User: The target is a DUF1844 domain-containing protein from Actinomycetota, with this sequence: MEPDEVRNGEAERAKLTAELLSELERELKQTPVAEHVRRMLASLSTLAVQRLGMGEADKELRDLGQAHLAIECFRVLSEALVAAGIDEEADAYREVLSQMQLAFVAELNRPDVSSEAVGQDTPESNSREQNASETEGGEAQP

The starting design is a 65-residue minibinder: MSESEKRRLARYALLIISAEGLGMSMESFLENSPDGKRIKKDFEENPEVKELVEEMLEAYRRKRA

Co-folded model of the target and the binder:
């Protein structure tokens, strides 16, 4: 005799899910702009890393122009939060930004063998040219 | 379930919705974002939390379709 207990469990779960959905909708309507911006920052950092295309999983996503745009948007938005005095995570944002900017500059200095030759994705194990004219991919200010 | 736990799960869903709005899949967000990694850890430690958040997201998406 378990059909009634299964149905009660399903009804209880459906009620819980409805309550959770109501809470989500409330959160969406009441979320301060700063919270939306923090979420954009998190997504921009992930997109930037993906568009840098440094891992095998991300090689097809590589697009340094898109990576640069994501990094710049991250910088501007994080600076706006800090200037407004509404985010205590300023040091975390600066750390992430610095890492992305360094990675971007490193990728700009890597020879792009896919664009020059036959589109082979050869692992670049050789050192990149040091300070090759200091690409302007990022500010060197920590 | 307490109100604070419901709010926590709703925030997980909100973070995932926000990432998807920027074109990131839920899986990519969970693997690569600092907030996503914390959520993923909680999903791994508490499979019912994962199931509830996924149901919440599905219900939300269905209402918007």
């Amino acid at each position: 005799m378990e059909p009634d207990e299964v149905r009660n469990g399903e009804a209880e779960r459906a009620k819980l899910t409805a309550e959770l959905l109501s809470e989500l909708e409330r959160e969406l309507k009441q979320t301060p702009v700063a919270e939306h911006v923090r979420r954009m920052l998190a997504s921009l950092s992930t997109l930037a890393v993906q568009r840098l295309g440094m891992g095998e999983a991300d090689k097809e996503l590589r697009d340094l122009g898109q990576a640069h745009l994501a990094i710049e948007c991250f910088r501007v938005l994080s600076e706006a939060l800090v200037a407004a005095g509404i985010d205590e995570e300023a040091d975390a944002y600066r750390e992430v930004l610095s890492q992305m900017q360094l990675a971007f500059v490193a990728e700009l200095n890597r020879p792009d063998v896919s664009s020059e030759a036959v589109g082979q994705d050869t692992p670049e194990s050789n050192s990149r040219e040091q300070n090759a004219s200091e690409t302007e991919g990022g500010e060197a200010q920590p | 379930m307490s109100e604070s736990e419901k709010r926590r799960l709703a925030r997980y869903a909100l973070l995932i919705i926000s990432a998807e709005g920027l074109g990131m899949s839920m899986e990519s967000f969970l693997e690569n974002s600092p907030d996503g990694k914390r959520i993923k850890k909680d999903f791994e430690e508490n499979p019912e939390v994962k199931e509830l958040v996924e149901e919440m997201l599905e219900a939300y998406r269905r209402k918007r379709a």

What does the site look like?

Reply: It is a helical surface where target Leu20, Leu21, Leu24 and Leu28 form a hydrophobic strip, bordered by glutamates and by Arg13 and Arg39. The binder covers the strip with its first and fourth helices, and the end of the first reaches target Met40 and Ser43. All structures and outcomes here are computed predictions, with no experiment to confirm them.

User: What happens with R11L and M24E?

Reply: Predicted binding is about the same, so the starting design remains the current lead. Leucine at binder position 11 gives up the arginine's salt bridge to target Glu35, and binder Arg7 loses its bridge to target Glu23. Binder loop residue 24 has no stable partner before or after.

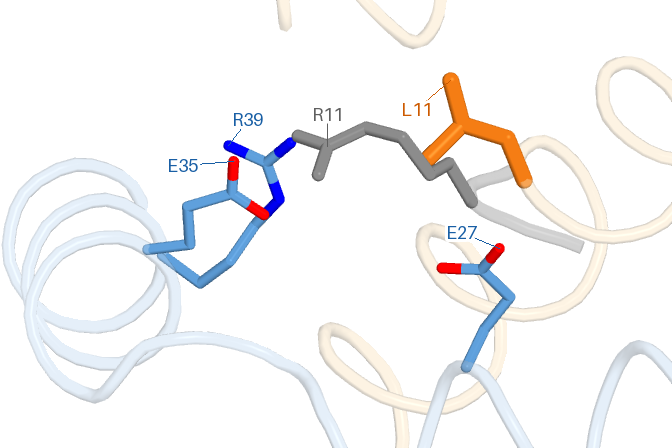
R11L is shown near target Glu27, Glu35 and Arg39, with the old side chain gray, the new one orange and target residues blue. Each close-up shows one of several predicted models, with close polar atoms joined by dashes; the discussion ignores those that don't recur across predictions.

User: How about S18A, A19L and S33A?

Reply: The modelled interaction gets weaker. Of these binder residues, only Ser18 has a consistent contact in the lead, against target Arg39. Losing its hydroxyl may matter, but the mutant cannot be placed reliably, and no single substitution can be blamed.

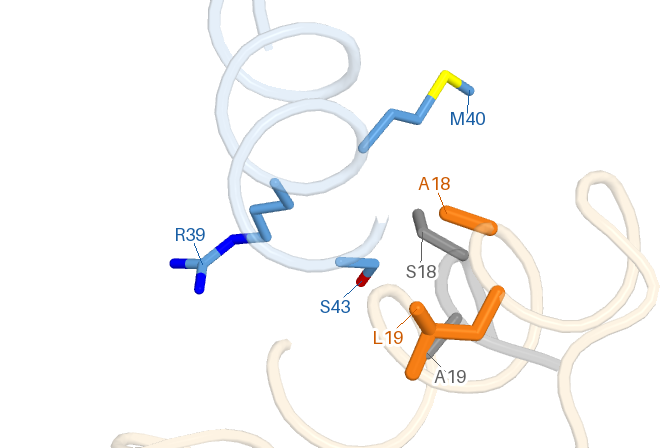
S18A and A19L are shown with target Arg39, Met40 and Ser43.

User: What does L14Q do?

Reply: It is predicted to be harmless, but brings no gain and is not kept. Binder Gln14 lies against target Glu27 and Leu28 as the leucine does and adds a hydrogen bond to target Thr31, while binder Ser18 leaves target Arg39. The position appears to accept a polar side chain.

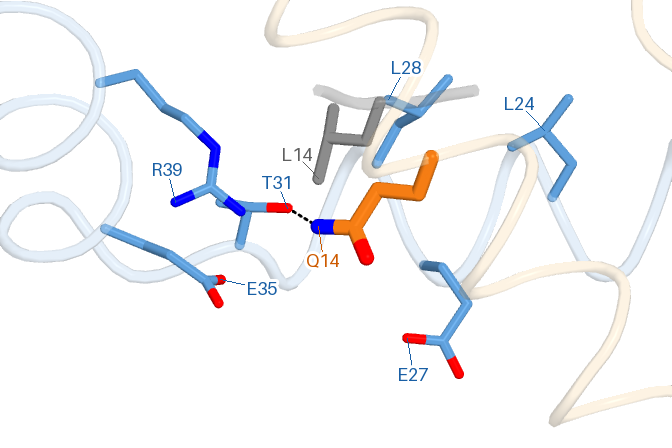
L14Q is shown among target Glu27, Leu28 and Thr31.

User: And L9W with L22G?

Reply: Predicted affinity is lower. In the lead, binder Leu9 rests on target Leu20, and binder Leu22 on target Met40 and Ser43. Tryptophan might crowd the first spot, while glycine removes the side chain from the second, though the mutant's placement is too uncertain to confirm either cause.

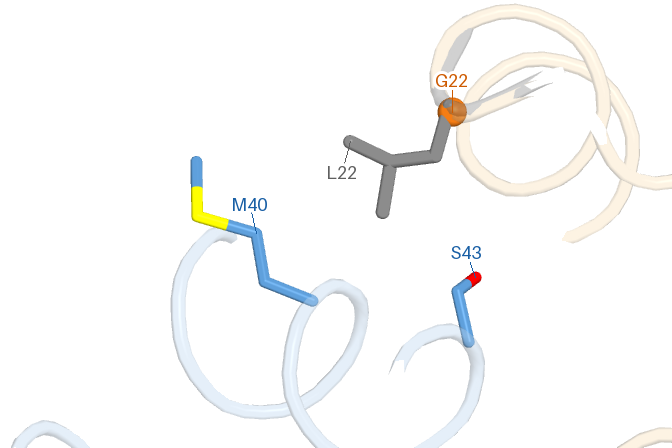
L22G is overlaid on the lead's pose beside target Met40 and Ser43.

User: What comes of K6V and A10R?

Reply: The modelled interface deteriorates sharply, with no dependable arrangement of the chains. In the lead, binder Lys6 pairs with target Glu19 and touches Leu20, while binder Ala10 sits against target Glu23 and Leu24. Valine cannot form that salt bridge, and arginine is plausibly too large for the alanine's space.

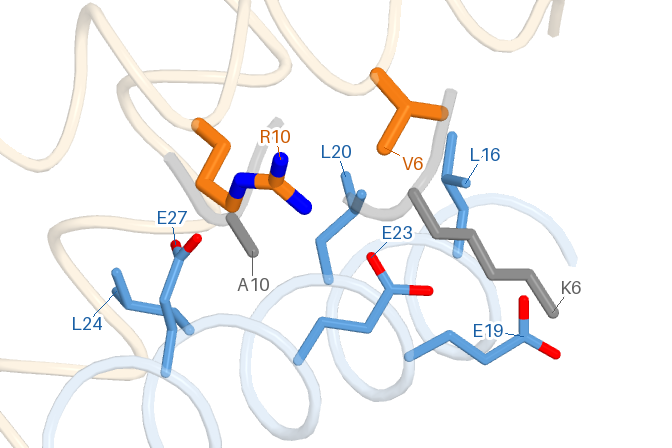
A10R and K6V are shown with target Glu19, Leu20, Glu23 and Leu24.

User: What about R11L with E55P?

Reply: Predicted binding hardly changes, and the lead stays. Binder Leu11 only grazes target Arg39, without the old bridge to Glu35. Binder Pro55 forfeits the glutamate's salt bridge to target Arg13 and hydrogen bond to Thr17. Other contacts fade too, and proline usually strains a helix, so the contacts do not explain this tolerance.

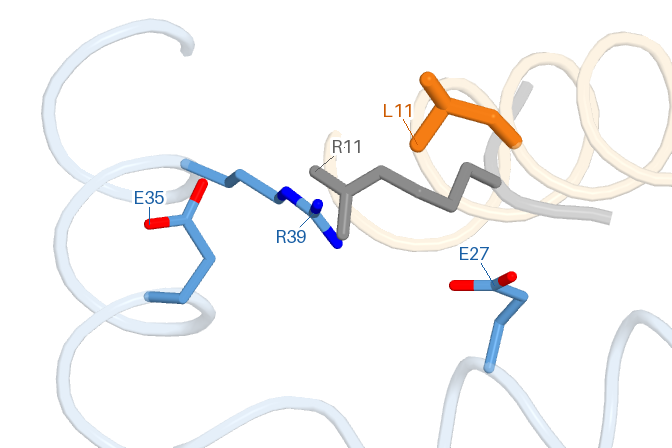
R11L is shown beside target Glu27, Glu35 and Arg39.

User: How does a mutant with K6Y, L9M and Y60I fare?

Reply: Its predicted binding is much weaker, and its position on the target is unresolved. In the lead, binder Tyr60 spans target Leu21, Leu24 and Leu28, which the smaller isoleucine may fail to cover. The mutant also removes the charge facing target Glu19 and alters side chains over target Leu20, so the cause may be shared.

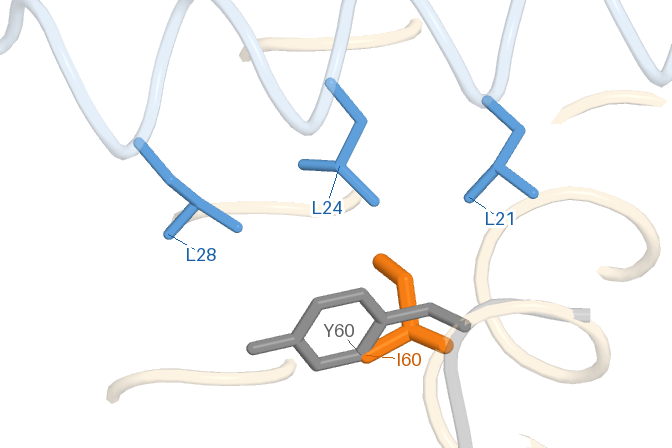
Y60I is overlaid on the lead's pose with target Leu21, Leu24 and Leu28.

User: And R11W alone?

Reply: This substitution is predicted to be harmful, and no trustworthy geometry emerges. Tryptophan cannot bridge to target Glu35, but the R11L mutants lose that bridge without a net penalty. The bulky ring is therefore a likelier problem than the missing charge alone.

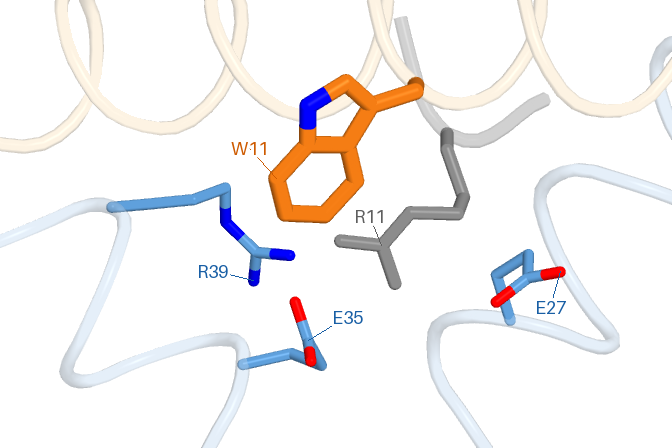
R11W is shown near target Glu27, Glu35 and Arg39.

User: What do L15Q and M56Y give?

Reply: Predicted affinity is far lower. In the lead, binder Leu15 just brushes target Arg39, whereas binder Met56 lies on target Leu20 and Leu24. A rigid tyrosine may fit that strip poorly, but the mutant has no clear binding mode, and L15Q could contribute.

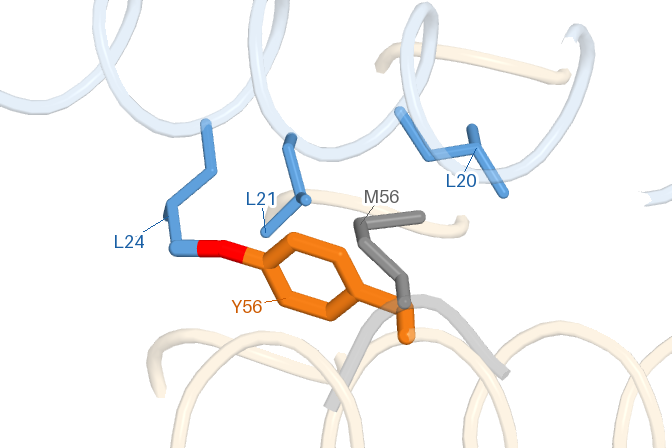
M56Y is shown with target Leu20, Leu21 and Leu24.

User: What about M56I?

Reply: The modelled interaction is about as strong as before, so methionine stays. Binder Ile56 still covers target Leu20 and Leu24, suggesting that another aliphatic side chain can serve here. Elsewhere, binder Arg7 loses its bridge to target Glu27, and binder Leu22 leaves target Ser43.

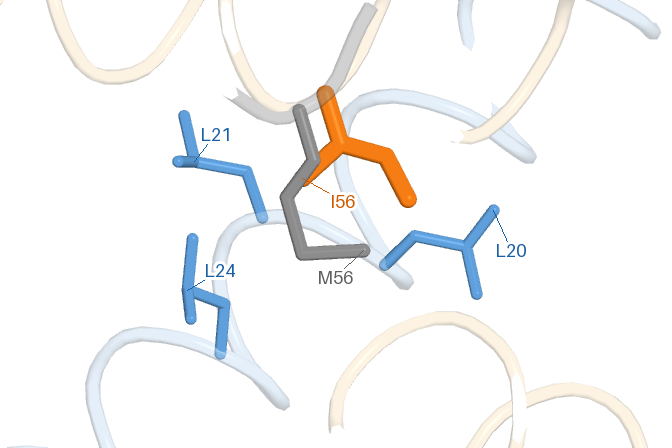
M56I is shown against target Leu20, Leu21 and Leu24.

User: What does M24E do by itself?

Reply: Predicted binding is stronger, and this mutant becomes the current lead. Neither methionine nor glutamate at this binder loop position holds a lasting target contact, so the contacts offer no explanation. An exposed loop may simply suit a charged residue, with R11L masking the benefit in the earlier pairing.

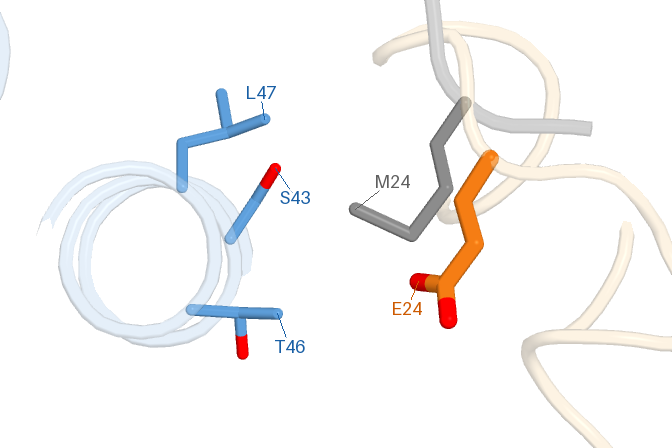
M24E is shown near target Ser43, Thr46 and Leu47.

User: And L15F on that lead?

Reply: It is predicted to be neutral and is not adopted. Binder residue 15 leans on target Arg39 as either leucine or phenylalanine. Meanwhile, binder Arg7 loses its bridge to target Glu23, and binder Leu14 moves off target Glu27.

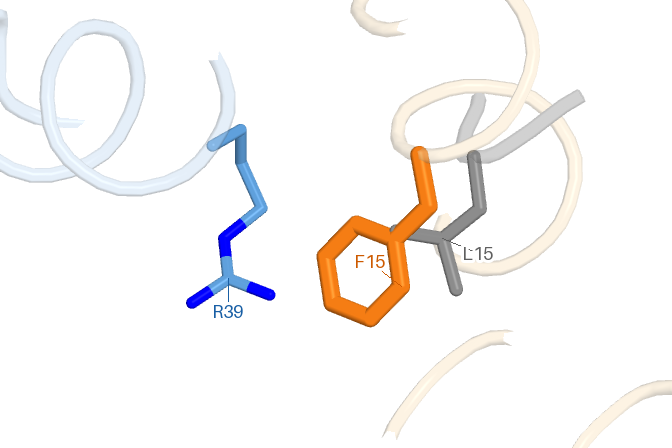
L15F is shown beside target Arg39.

User: How do R11Y and L15V fare together?

Reply: The modelled interface deteriorates. Binder Tyr11 finds nothing to replace the salt bridge to target Glu35, and the shorter Val15 scarcely reaches target Arg39. Binder Leu14 and Met56 also lose touch with target Glu27 and Leu24, respectively. Either substitution could be responsible.

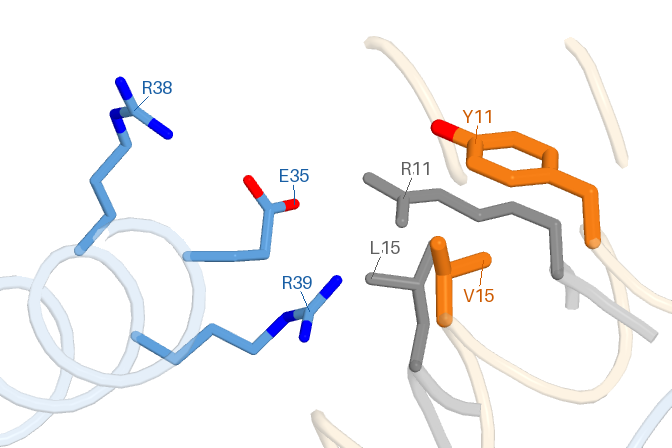
R11Y and L15V are shown with target Glu35, Arg38 and Arg39.

User: What about L14S, L22M and M26K?

Reply: Predicted affinity is much higher, and all three join M24E in the current lead. Binder Ser14 leaves target Glu27 but keeps Leu28, and both it and binder Ser18 now hydrogen-bond to target Arg39. Binder Met22 retains target Met40 and Ser43 and extends to Leu44, while binder Glu24 gains a hydrogen bond to target Ser43. Binder residue 26 has no steady partner either way.

Hydroxyls around the arginine and a longer hydrophobic reach plausibly outweigh the contacts lost by binder Arg7 and Met56, although the credit cannot be divided.

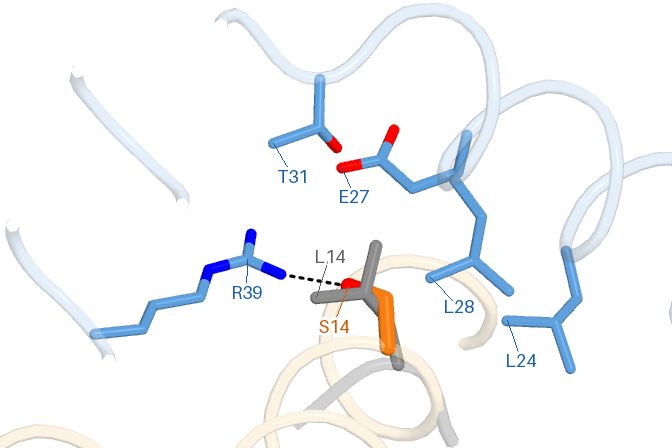
L14S is shown among target Glu27, Leu28 and Arg39.

User: What happens with S14Y?

Reply: The modelled interaction gets much weaker. Binder Tyr14 touches target Glu27, Leu28, Thr31 and His36, trading the serine's hydrogen bond to target Arg39 for one to His36. Farther along, binder Met22 loses target Leu44, and binder Glu24 loses target Ser43 and Thr46. The ring may gain local contacts by levering that end of the binder away.

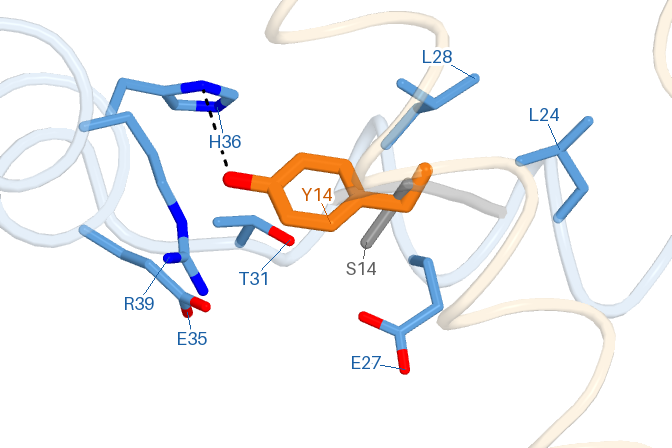
S14Y is shown with target Glu27, Leu28, Thr31, His36 and Arg39.

User: And A13G with L15F?

Reply: The modelled interface improves, so both enter the current lead. Binder Gly13 only skims target Leu24, where alanine sits against it, and binder Phe15 keeps the contact with target Arg39. Binder Met56 regains target Leu24, and binder Arg11 settles against target Glu27. Removing a methyl group may let the helices seat differently. L15F alone is neutral on an earlier lead, but that different background leaves the credit uncertain.

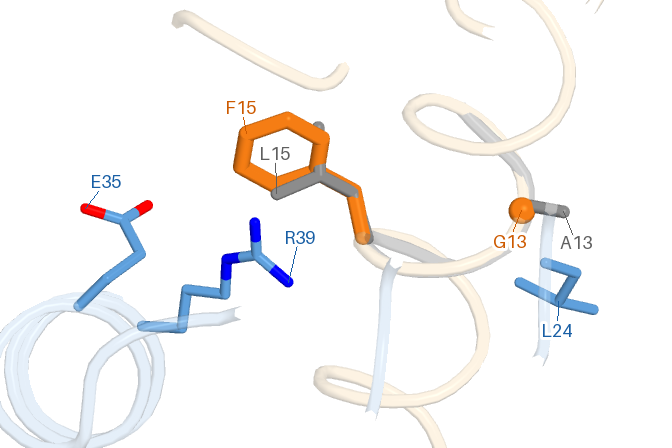
L15F and A13G are shown with target Leu24, Glu35 and Arg39.

User: What do S18F, A19S and Y60E do?

Reply: Predicted binding is far weaker. Binder Phe18 reaches target Met40 but loses the hydrogen bond to Arg39, and binder Met22 comes off target Met40 and Leu44. Binder Glu60 keeps only target Leu24 from the tyrosine's broad footprint and puts a negative charge near target Glu25. Both changes look costly, whereas binder residue 19 loses only a faint touch on target Ser43.

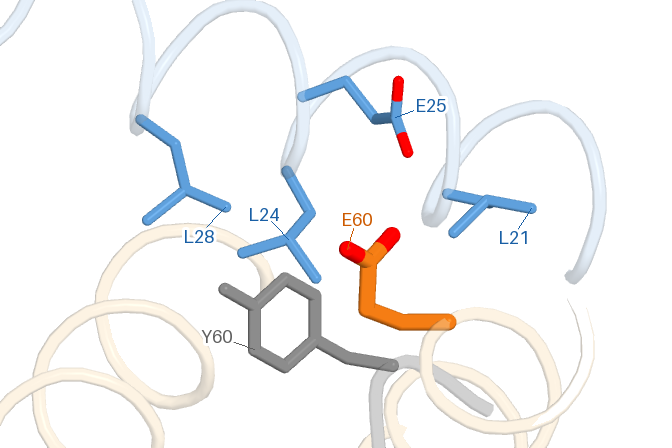
Y60E is shown with target Leu21, Leu24, Glu25 and Leu28.

User: How about F15L, E24M and R61K?

Reply: The combination is predicted to be harmful. Binder Met24 lies against target Ser43 and Thr46 but lacks the glutamate's hydrogen bond to that serine, a plausible cause that is not isolated here. Binder Leu15 still meets target Arg39, binder residue 61 remains without a partner, and binder Arg11 no longer rests against target Glu27.

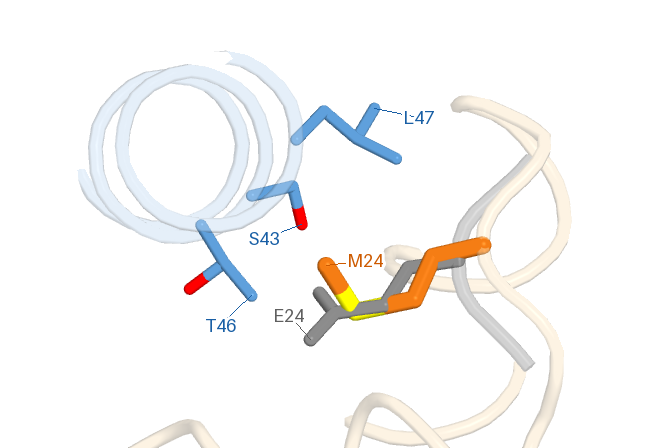
E24M is shown near target Ser43, Thr46 and Leu47.

User: What comes of S18Q and R64A?

Reply: Predicted affinity is much lower, so the lead stands. Binder Gln18 still hydrogen-bonds to target Arg39 and also touches His36, but binder Ser14 loses its own bond to that arginine, and binder Arg11 loses its packing against target Glu27. Binder residue 64 has no stable contact in either form, which suggests, without proving, that the longer glutamine disturbs the arrangement around target Arg39.

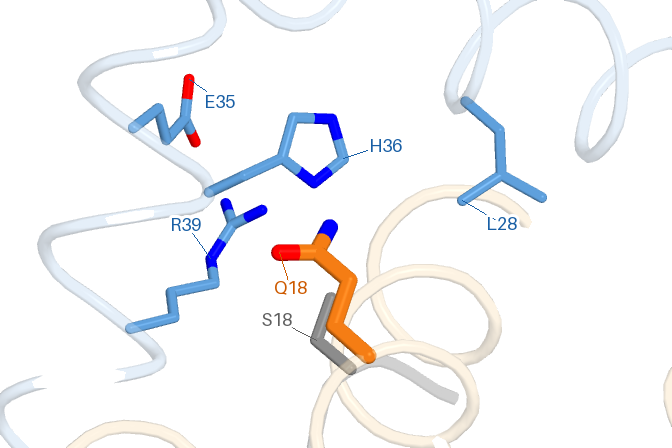
S18Q is shown with target Leu28, Glu35, His36 and Arg39.

User: Which design is best overall?

Reply: The lead carrying A13G, L14S, L15F, L22M, M24E and M26K has much stronger predicted binding than the start, and its interface is modelled with confidence. Its sequence is: MSESEKRRLARYGSFIISAEGMGESKESFLENSPDGKRIKKDFEENPEVKELVEEMLEAYRRKRA

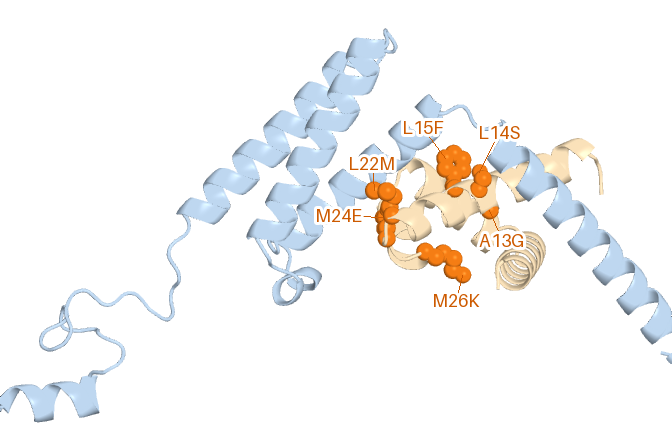
The final complex is shown with the target pale blue, the binder pale orange and side chains that differ from the start as orange spheres.

User: What does this target want from a binder?

Reply: The predictions favor close hydrophobic cover of the target's leucine strip, supplied by binder Leu9, Ala10, Ile17, Leu52, Met56 and Tyr60. Position 10 appears to need a small side chain, 56 an aliphatic one and 60 a broad ring, though much of that evidence comes from combined substitutions.

Beside the strip, they favor small hydrogen-bonding residues at binder positions 14 and 18 to hold target Arg39, with binder Phe15 alongside. A flexible hydrophobic residue at binder position 22 reaches target Met40 and Leu44, and binder Glu24 bonds to target Ser43. At the rim, binder Lys6, Arg11 and Lys63 pair with target glutamates, and binder Glu51 and Glu55 with target Arg13, although some of these bridges can be lost at little predicted cost.

The mutants with weaker predicted binding argue against aromatic rings at binder positions 11, 14 and 56, larger residues at 10 and 18, glycine at 22, replacing Lys6, and a negative charge facing target Glu25. Extra local contacts are not favored when they cost the fit of neighboring residues.